# Side-chain edits in a minibinder against a Pseudomonadota virulence factor domain-containing protein

The target is a virulence factor domain-containing protein from Pseudomonadota.

Target sequence: MPQKIVVYWRDIPSQIIIKRGRNKGKWVLSDRFQKAIDRAAMKAGKAGTDDYVAEWRRVTTECENSDDIQAQAEQEANQYEADYSDTRLKDLVKQGGLEQADA

Starting binder sequence: SIFLYVLRKLILLPFSATEDLEKNFEKYFKLFKKMFKENGVKASDEEIRRIAKIIIDHVERNR

Predicted structure:
């Protein structure tokens, strides 16, 4: 059964993996996501090695079969590129990487 | 920070799904040391081994 795996630092996505058996397709999101992660880690006081590493997580869901899982990974990633505007990422950074930060 | 950049690159390495990462720890230590050096991040061998253990343990739990 094929699975979509989204790799996050807190609530900021970093890359998409499509896994089908032993085969994987992978797509790393653009640099603005990677920079947002590191800025959020600094903002949250999670820039020490233990804390930074501990906040990386994976979210796995079932996904549709495809003959080209690498293309599928890219297609999924393009949705994240569209859904996460620069403004949304800026807000996530201000909130320490969390979608719902306390004021 | 260049340090966090290097950590992120290490965490996102394409670790084999079937490889015993702990058994191959010295291989990863050498790789981590090379990546720190290539990016101008100064750290002692002891420090790099500590970081490698933290990352390898995390990857094992999450693969």
């Amino acid at each position: 059964m094929p699975q979509k795996i989204v790799v996050y630092w807190r609530d900021i996505p970093s890359q998409i993996i499509i896994k089908r058996g032993r085969n994987k397709g992978k797509w790393v999101l653009s640099d603005r996501f990677q920079k947002a992660i590191d800025r959020a880690a600094m903002k949250a006081g999670k820039a020490g090695t233990d804390d930074y590493v501990a906040e990386w997580r994976r979210v796995t869901t079932e996904c549709e079969n495809s003959d080209d899982i690498q293309a599928q990974a890219e297609q999924e990633a393009n949705q994240y590129e569209a859904d996460y505007s620069d403004t949304r990422l800026k807000d996530l950074v201000k909130q320490g990487g969390l979608e719902q930060a306390d004021a | 920070s260049i340090f966090l950049y290097v950590l992120r690159k290490l965490i996102l390495l394409p670790f084999s799904a079937t490889e015993d990462l702990e058994k191959n720890f010295e291989k990863y230590f050498k790789l981590f040391k090379k990546m720190f050096k290539e990016n101008g991040v100064k750290a002692s061998d002891e420090e790099i081994r500590r970081i490698a253990k933290i990352i390898i343990d995390h990857v094992e739990r999450n693969r």

All structures and outcomes described here are computational predictions, and none has been measured.

## 1. Leu4Met, Ile11Thr and Leu12Val

The mutant combining Leu4Met, Ile11Thr and Leu12Val ranks far lower than the starting design, which remains the parent sequence. In the binder's first helix, Met4 loses the leucine's contacts with target Met42 and Ala47, while the smaller, polar Thr11 keeps target Trp56 but loses Tyr52 and Val53. New backbone hydrogen bonds from binder Val12 to target Gln15 and Arg58 apparently cannot offset the thinner hydrophobic packing.

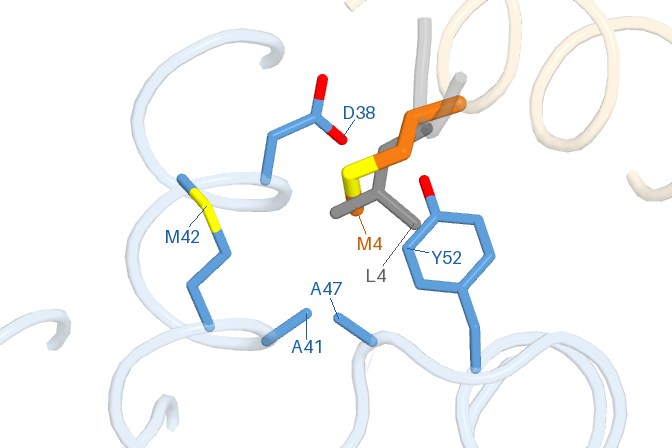
Leu4Met, with the old side chain in gray, the new one in orange, and target residues including Asp38, Met42 and Tyr52 in blue. Throughout, dashed lines are the polar contacts of just the one model drawn; the text follows the consensus of the predictions, so the two can differ.

## 2. Ser16Ala, Ala17Ser and Asn62Gln

With Ser16Ala, Ala17Ser and Asn62Gln, predicted binding is essentially unchanged. Binder position 16 stays off the target, Ser17 only grazes target Lys19, and Gln62 gains a hydrogen bond to the backbone of target Arg58. The edits are not kept.

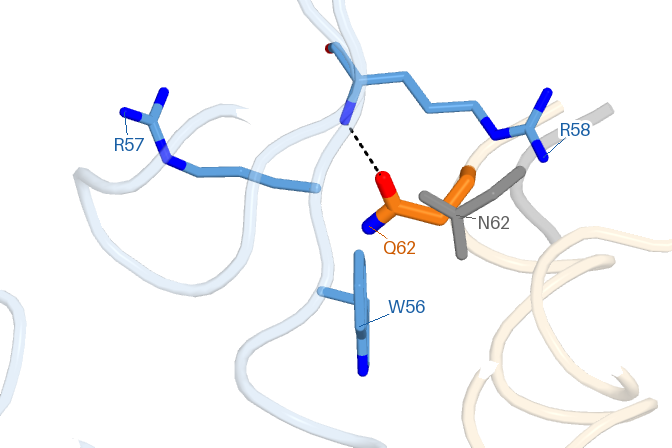
Asn62Gln beside target Trp56, Arg57 and Arg58.

## 3. Leu4Asn, Arg8Lys and Leu12Phe

Leu4Asn, Arg8Lys and Leu12Phe together are predicted to impair binding severely, and the mutant cannot be placed reliably on the target. In the parent sequence, Arg8 forms a salt bridge with target Asp38 and, like Leu12, rests against target Trp56. Polarity at position 4, loss of the flat guanidinium at 8 or added bulk at 12 could each be responsible.

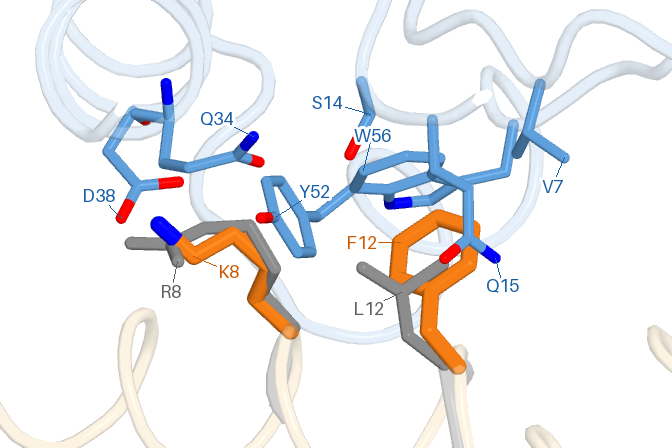
Leu12Phe and Arg8Lys overlaid on the parent's pose, near target Gln15, Asp38 and Trp56.

## 4. Arg8Lys, Ile11Val and Leu12Pro

The Arg8Lys, Ile11Val and Leu12Pro mutant greatly underperforms in silico, leaving its binding orientation uncertain. All three original side chains meet target Trp56. Valine offers less packing surface and proline may distort the first helix, although neither effect is separated from that of the lysine.

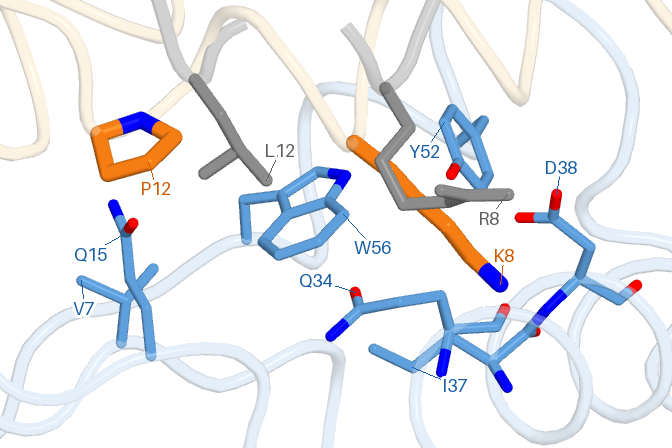
Arg8Lys and Leu12Pro superimposed on the parent's pose, with target Gln34, Asp38 and Trp56.

## 5. Asn62Gln

On its own, Asn62Gln ranks level with the parent sequence and is not adopted. In the binder's third helix, asparagine only brushes target Arg58, whereas the longer glutamine hydrogen-bonds to its backbone. Such a bond may gain little over bonding to water.

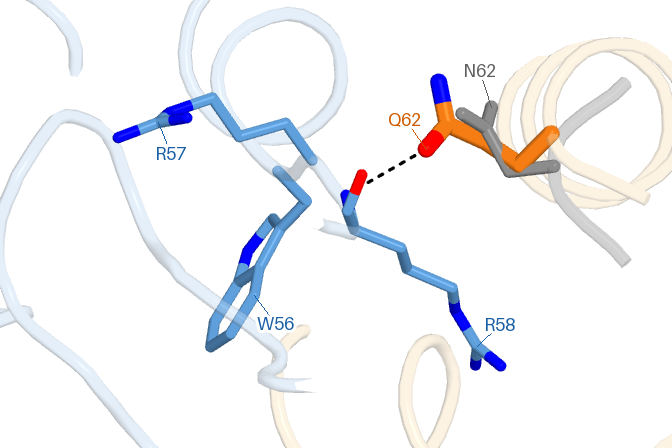
Asn62Gln with target residues Trp56 to Arg58.

## 6. Leu4Val, Leu7Asp and Ile51Leu

Predicted binding is sharply reduced by Leu4Val, Leu7Asp and Ile51Leu, and no dependable complex emerges. In the parent sequence, Leu4 and Leu7 lie against target Tyr52, and Leu7 and Ile51 against target Thr49. Placing a carboxylate in this nonpolar cluster is plausibly costly, though the other edits may contribute.

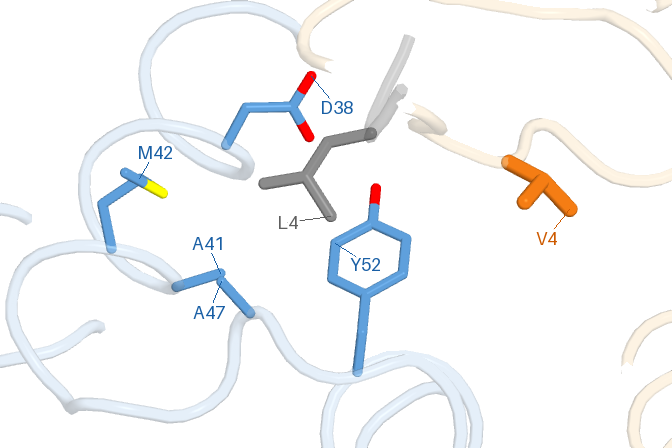
Leu4Val mapped onto the parent's pose, among target Asp38, Met42, Ala47 and Tyr52.

## 7. Leu7Tyr, Ile54Asn and Arg63Asp

The mutant carrying Leu7Tyr, Ile54Asn and Arg63Asp ranks far lower, and its placement is unresolved. Binder Tyr7 may crowd target Thr49 and Tyr52, while Asn54 puts a polar group where isoleucine met target Thr49, Asp50 and Val53. The parent's terminal Arg63 has no persistent contact to lose.

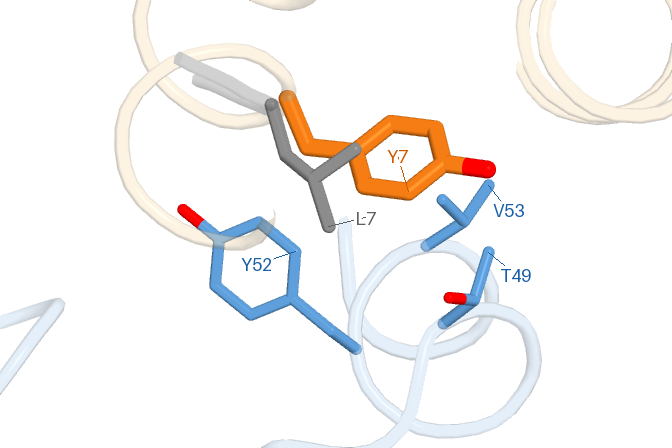
Leu7Tyr with target Thr49, Tyr52 and Val53.

## 8. Glu38Asp

Glu38Asp leaves predicted binding about the same and is set aside. The edit shortens an acidic side chain in the binder's second helix, and neither version engages the target.

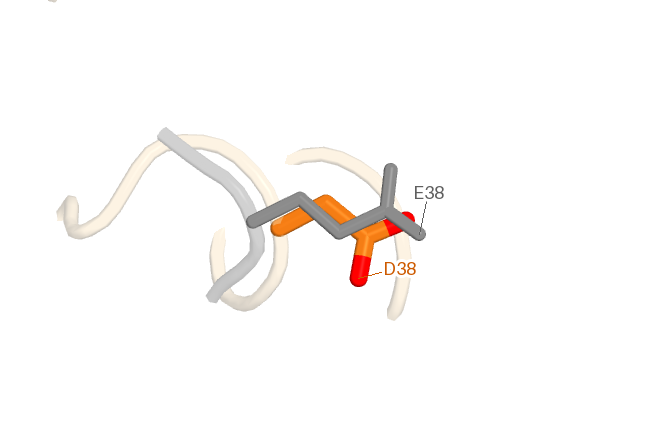
Glu38Asp, with no target residue near enough to draw.

## 9. Pro14Ala

Pro14Ala outperforms the parent sequence in silico and is carried forward. Neither residue makes a lasting target contact, but the neighbouring binder Phe15 now settles against target Val7, Trp56 and Arg57. Meanwhile, binder Ile51 and Ile54 leave target Thr49, and Ile54 also leaves target Asp50. Proline lacks the backbone NH needed for helical hydrogen bonding, so alanine probably regularizes the first helix and brings the aromatic ring onto the target.

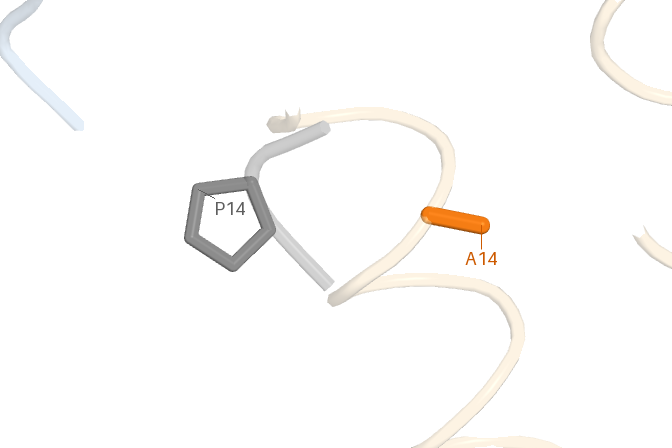
Pro14Ala, with the old binder overlaid on the new pose and no target residue near enough to draw.

## 10. Phe15Tyr, Leu31Ile and Asn62Gln

Phe15Tyr, Leu31Ile and Asn62Gln are together predicted to improve binding, and all enter the parent sequence. Binder Tyr15, which adds a hydroxyl to the ring, still lies against target Val7, Trp56 and Arg58 and now hydrogen-bonds to the backbone of Trp56 and Arg57. Binder Gln62 bonds to the backbone of target Trp56 and Arg58, while Ile31 stays outside the interface. Elsewhere, binder Thr18 meets target Lys24, and binder Leu12 parts from target Val7.

Satisfying the target's backbone polar groups is a plausible source of the gain. Asn62Gln was neutral before Pro14Ala, but no edit is isolated in the present background.

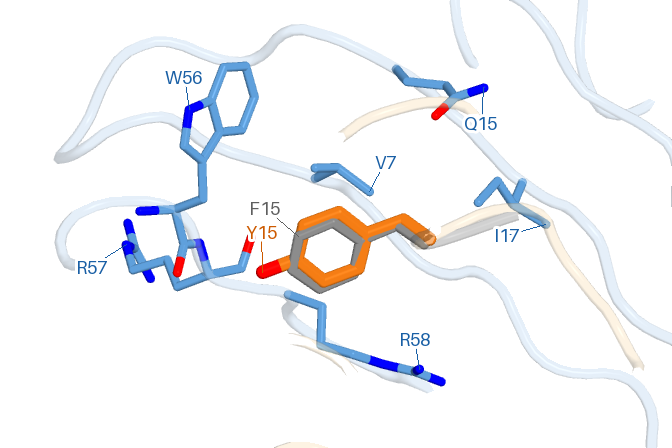
Phe15Tyr among target Val7, Trp56, Arg57 and Arg58.

## 11. Ile54Val

Ile54Val performs on a par with the parent sequence in silico and is not retained. The smaller side chain in the third helix still reaches target Val53, and binder Ile51 regains target Thr49, so the extra methyl group seems dispensable.

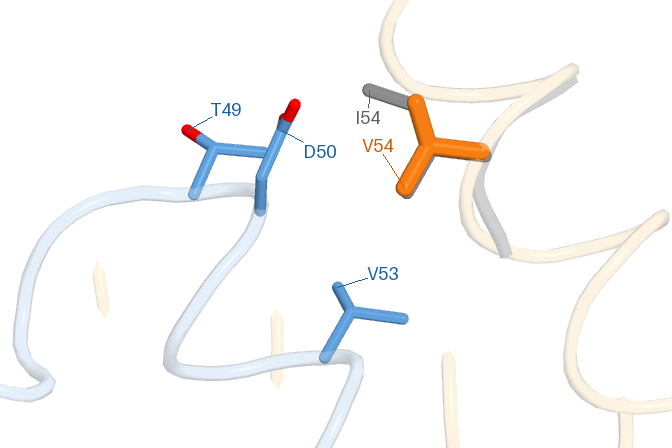
Ile54Val beside target Thr49, Asp50 and Val53.

## 12. Ser16Ala, Ala17Ser and Lys30Arg

Ser16Ala, Ala17Ser and Lys30Arg make no clear difference to predicted binding, so the parent sequence stands. Binder position 16 bonds to target Lys24 through a backbone hydrogen bond, which survives the edit. Position 17 loses its bond to that lysine, binder Leu12 gains one to target Gln15, and position 30 remains uninvolved.

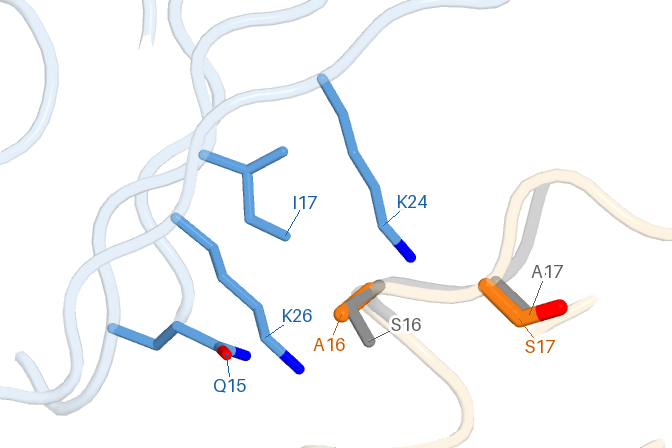
Ser16Ala and Ala17Ser near target Gln15, Ile17, Lys24 and Lys26.

## 13. Leu4Tyr, Ile11Asp and Arg63Asn

With Leu4Tyr, Ile11Asp and Arg63Asn, predicted binding is greatly reduced. Binder Tyr4 only skims target Asp38, Ala47 and Tyr52, where leucine sat closely. Binder Asp11 hydrogen-bonds to target Trp56 but abandons Tyr52 and Val53. Lost packing probably outweighs any relief from removing binder Arg63's positive charge near target Arg58.

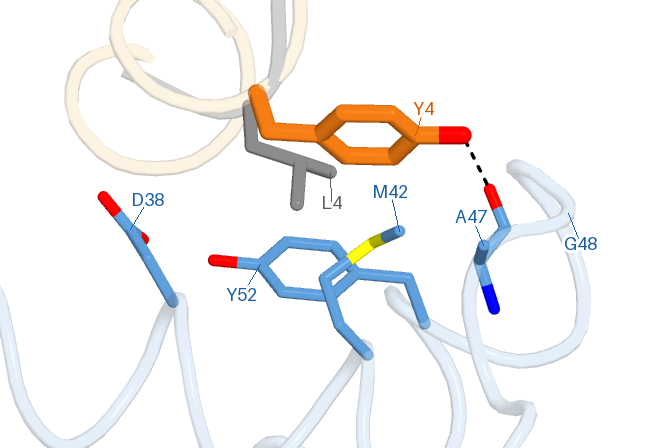
Leu4Tyr with target Asp38, Met42, Ala47 and Tyr52.

## 14. Ala17Ser, Thr18Ser and His58Thr

The Ala17Ser, Thr18Ser and His58Thr mutant ranks alongside the parent sequence without replacing it. Binder Thr58 still touches target Val53 but lacks the histidine's hydrogen bonds to the target backbone and its packing with Ala54 and Trp56. Binder Ser17 keeps the backbone bond to target Lys24, Ser18 loosens from that residue, and binder Ser16 gains target Lys26. The contacts do not readily explain why the losses cost so little.

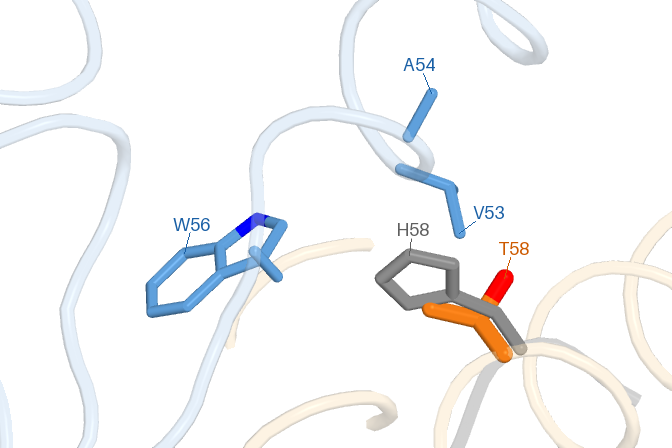
His58Thr beside target Val53, Ala54 and Trp56.

## 15. Glu22Asn

Predicted binding is effectively unchanged by Glu22Asn, which is not kept. It removes a charge from a binder loop position that has no stable target contact before or after.

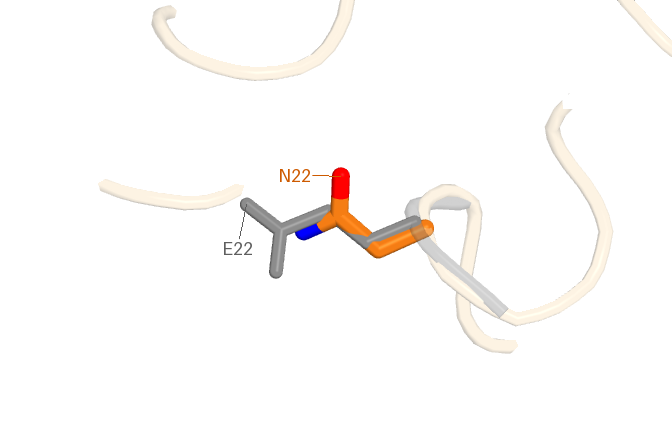
Glu22Asn, with no target residue within drawing range.

## 16. Thr18Ser

Thr18Ser ranks about equal to the parent sequence, which is retained. Without threonine's methyl group, this binder loop residue goes from resting on target Lys24 to merely brushing it and Arg22, suggesting that the contact contributes little.

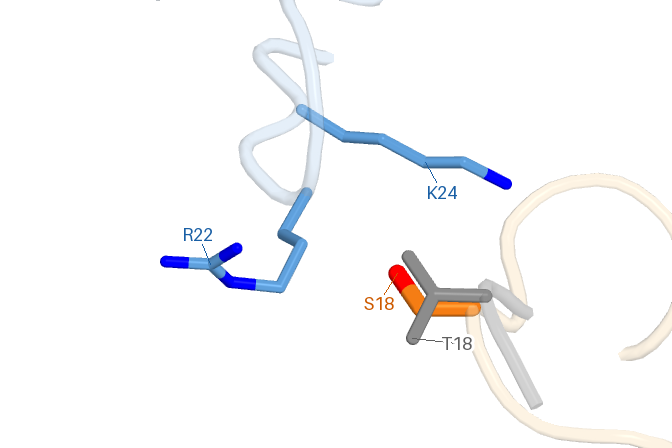
Thr18Ser near target Arg22 and Lys24.

## The resulting design and what the target favors

The best design carries Pro14Ala, Phe15Tyr, Leu31Ile and Asn62Gln. It ranks far higher than the starting design, and its interface is predicted with confidence.

Final sequence: SIFLYVLRKLILLAYSATEDLEKNFEKYFKIFKKMFKENGVKASDEEIRRIAKIIIDHVERQR

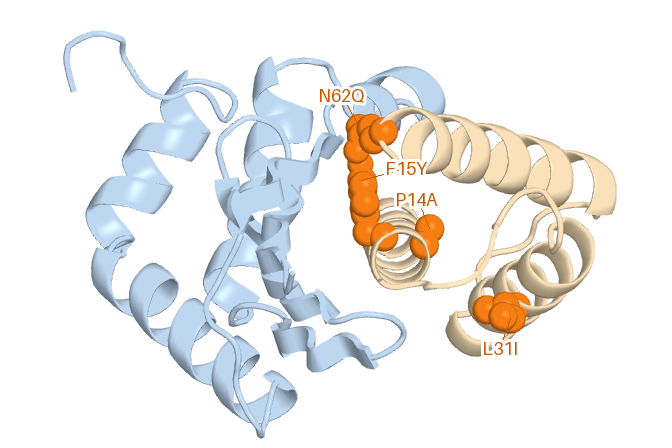
The final complex, with the target in pale blue, the binder in pale orange and the side chains that differ from the start as orange spheres.

The predictions favor a first helix that covers target Tyr52, Val53 and Trp56 with aliphatic side chains (binder Leu4, Leu7, Ile11 and Leu12) and pairs binder Arg8 with target Asp38. Every mutant altering this face ranks far lower, although each carries several edits, so individual requirements remain inferred. Polar, acidic, smaller or aromatic replacements for its aliphatic residues appear best avoided, as does proline within the helix.

The predictions also favor alanine at binder position 14 and an aromatic ring at 15, with Tyr15 and Gln62 hydrogen-bonding to the target backbone from Trp56 to Arg58. Binder positions 54, 55 and 58 cover target Val53, with valine tolerated at 54 and threonine at 58. The edits tried at binder positions 16 to 18, 22, 30 and 38 offer no predicted advantage.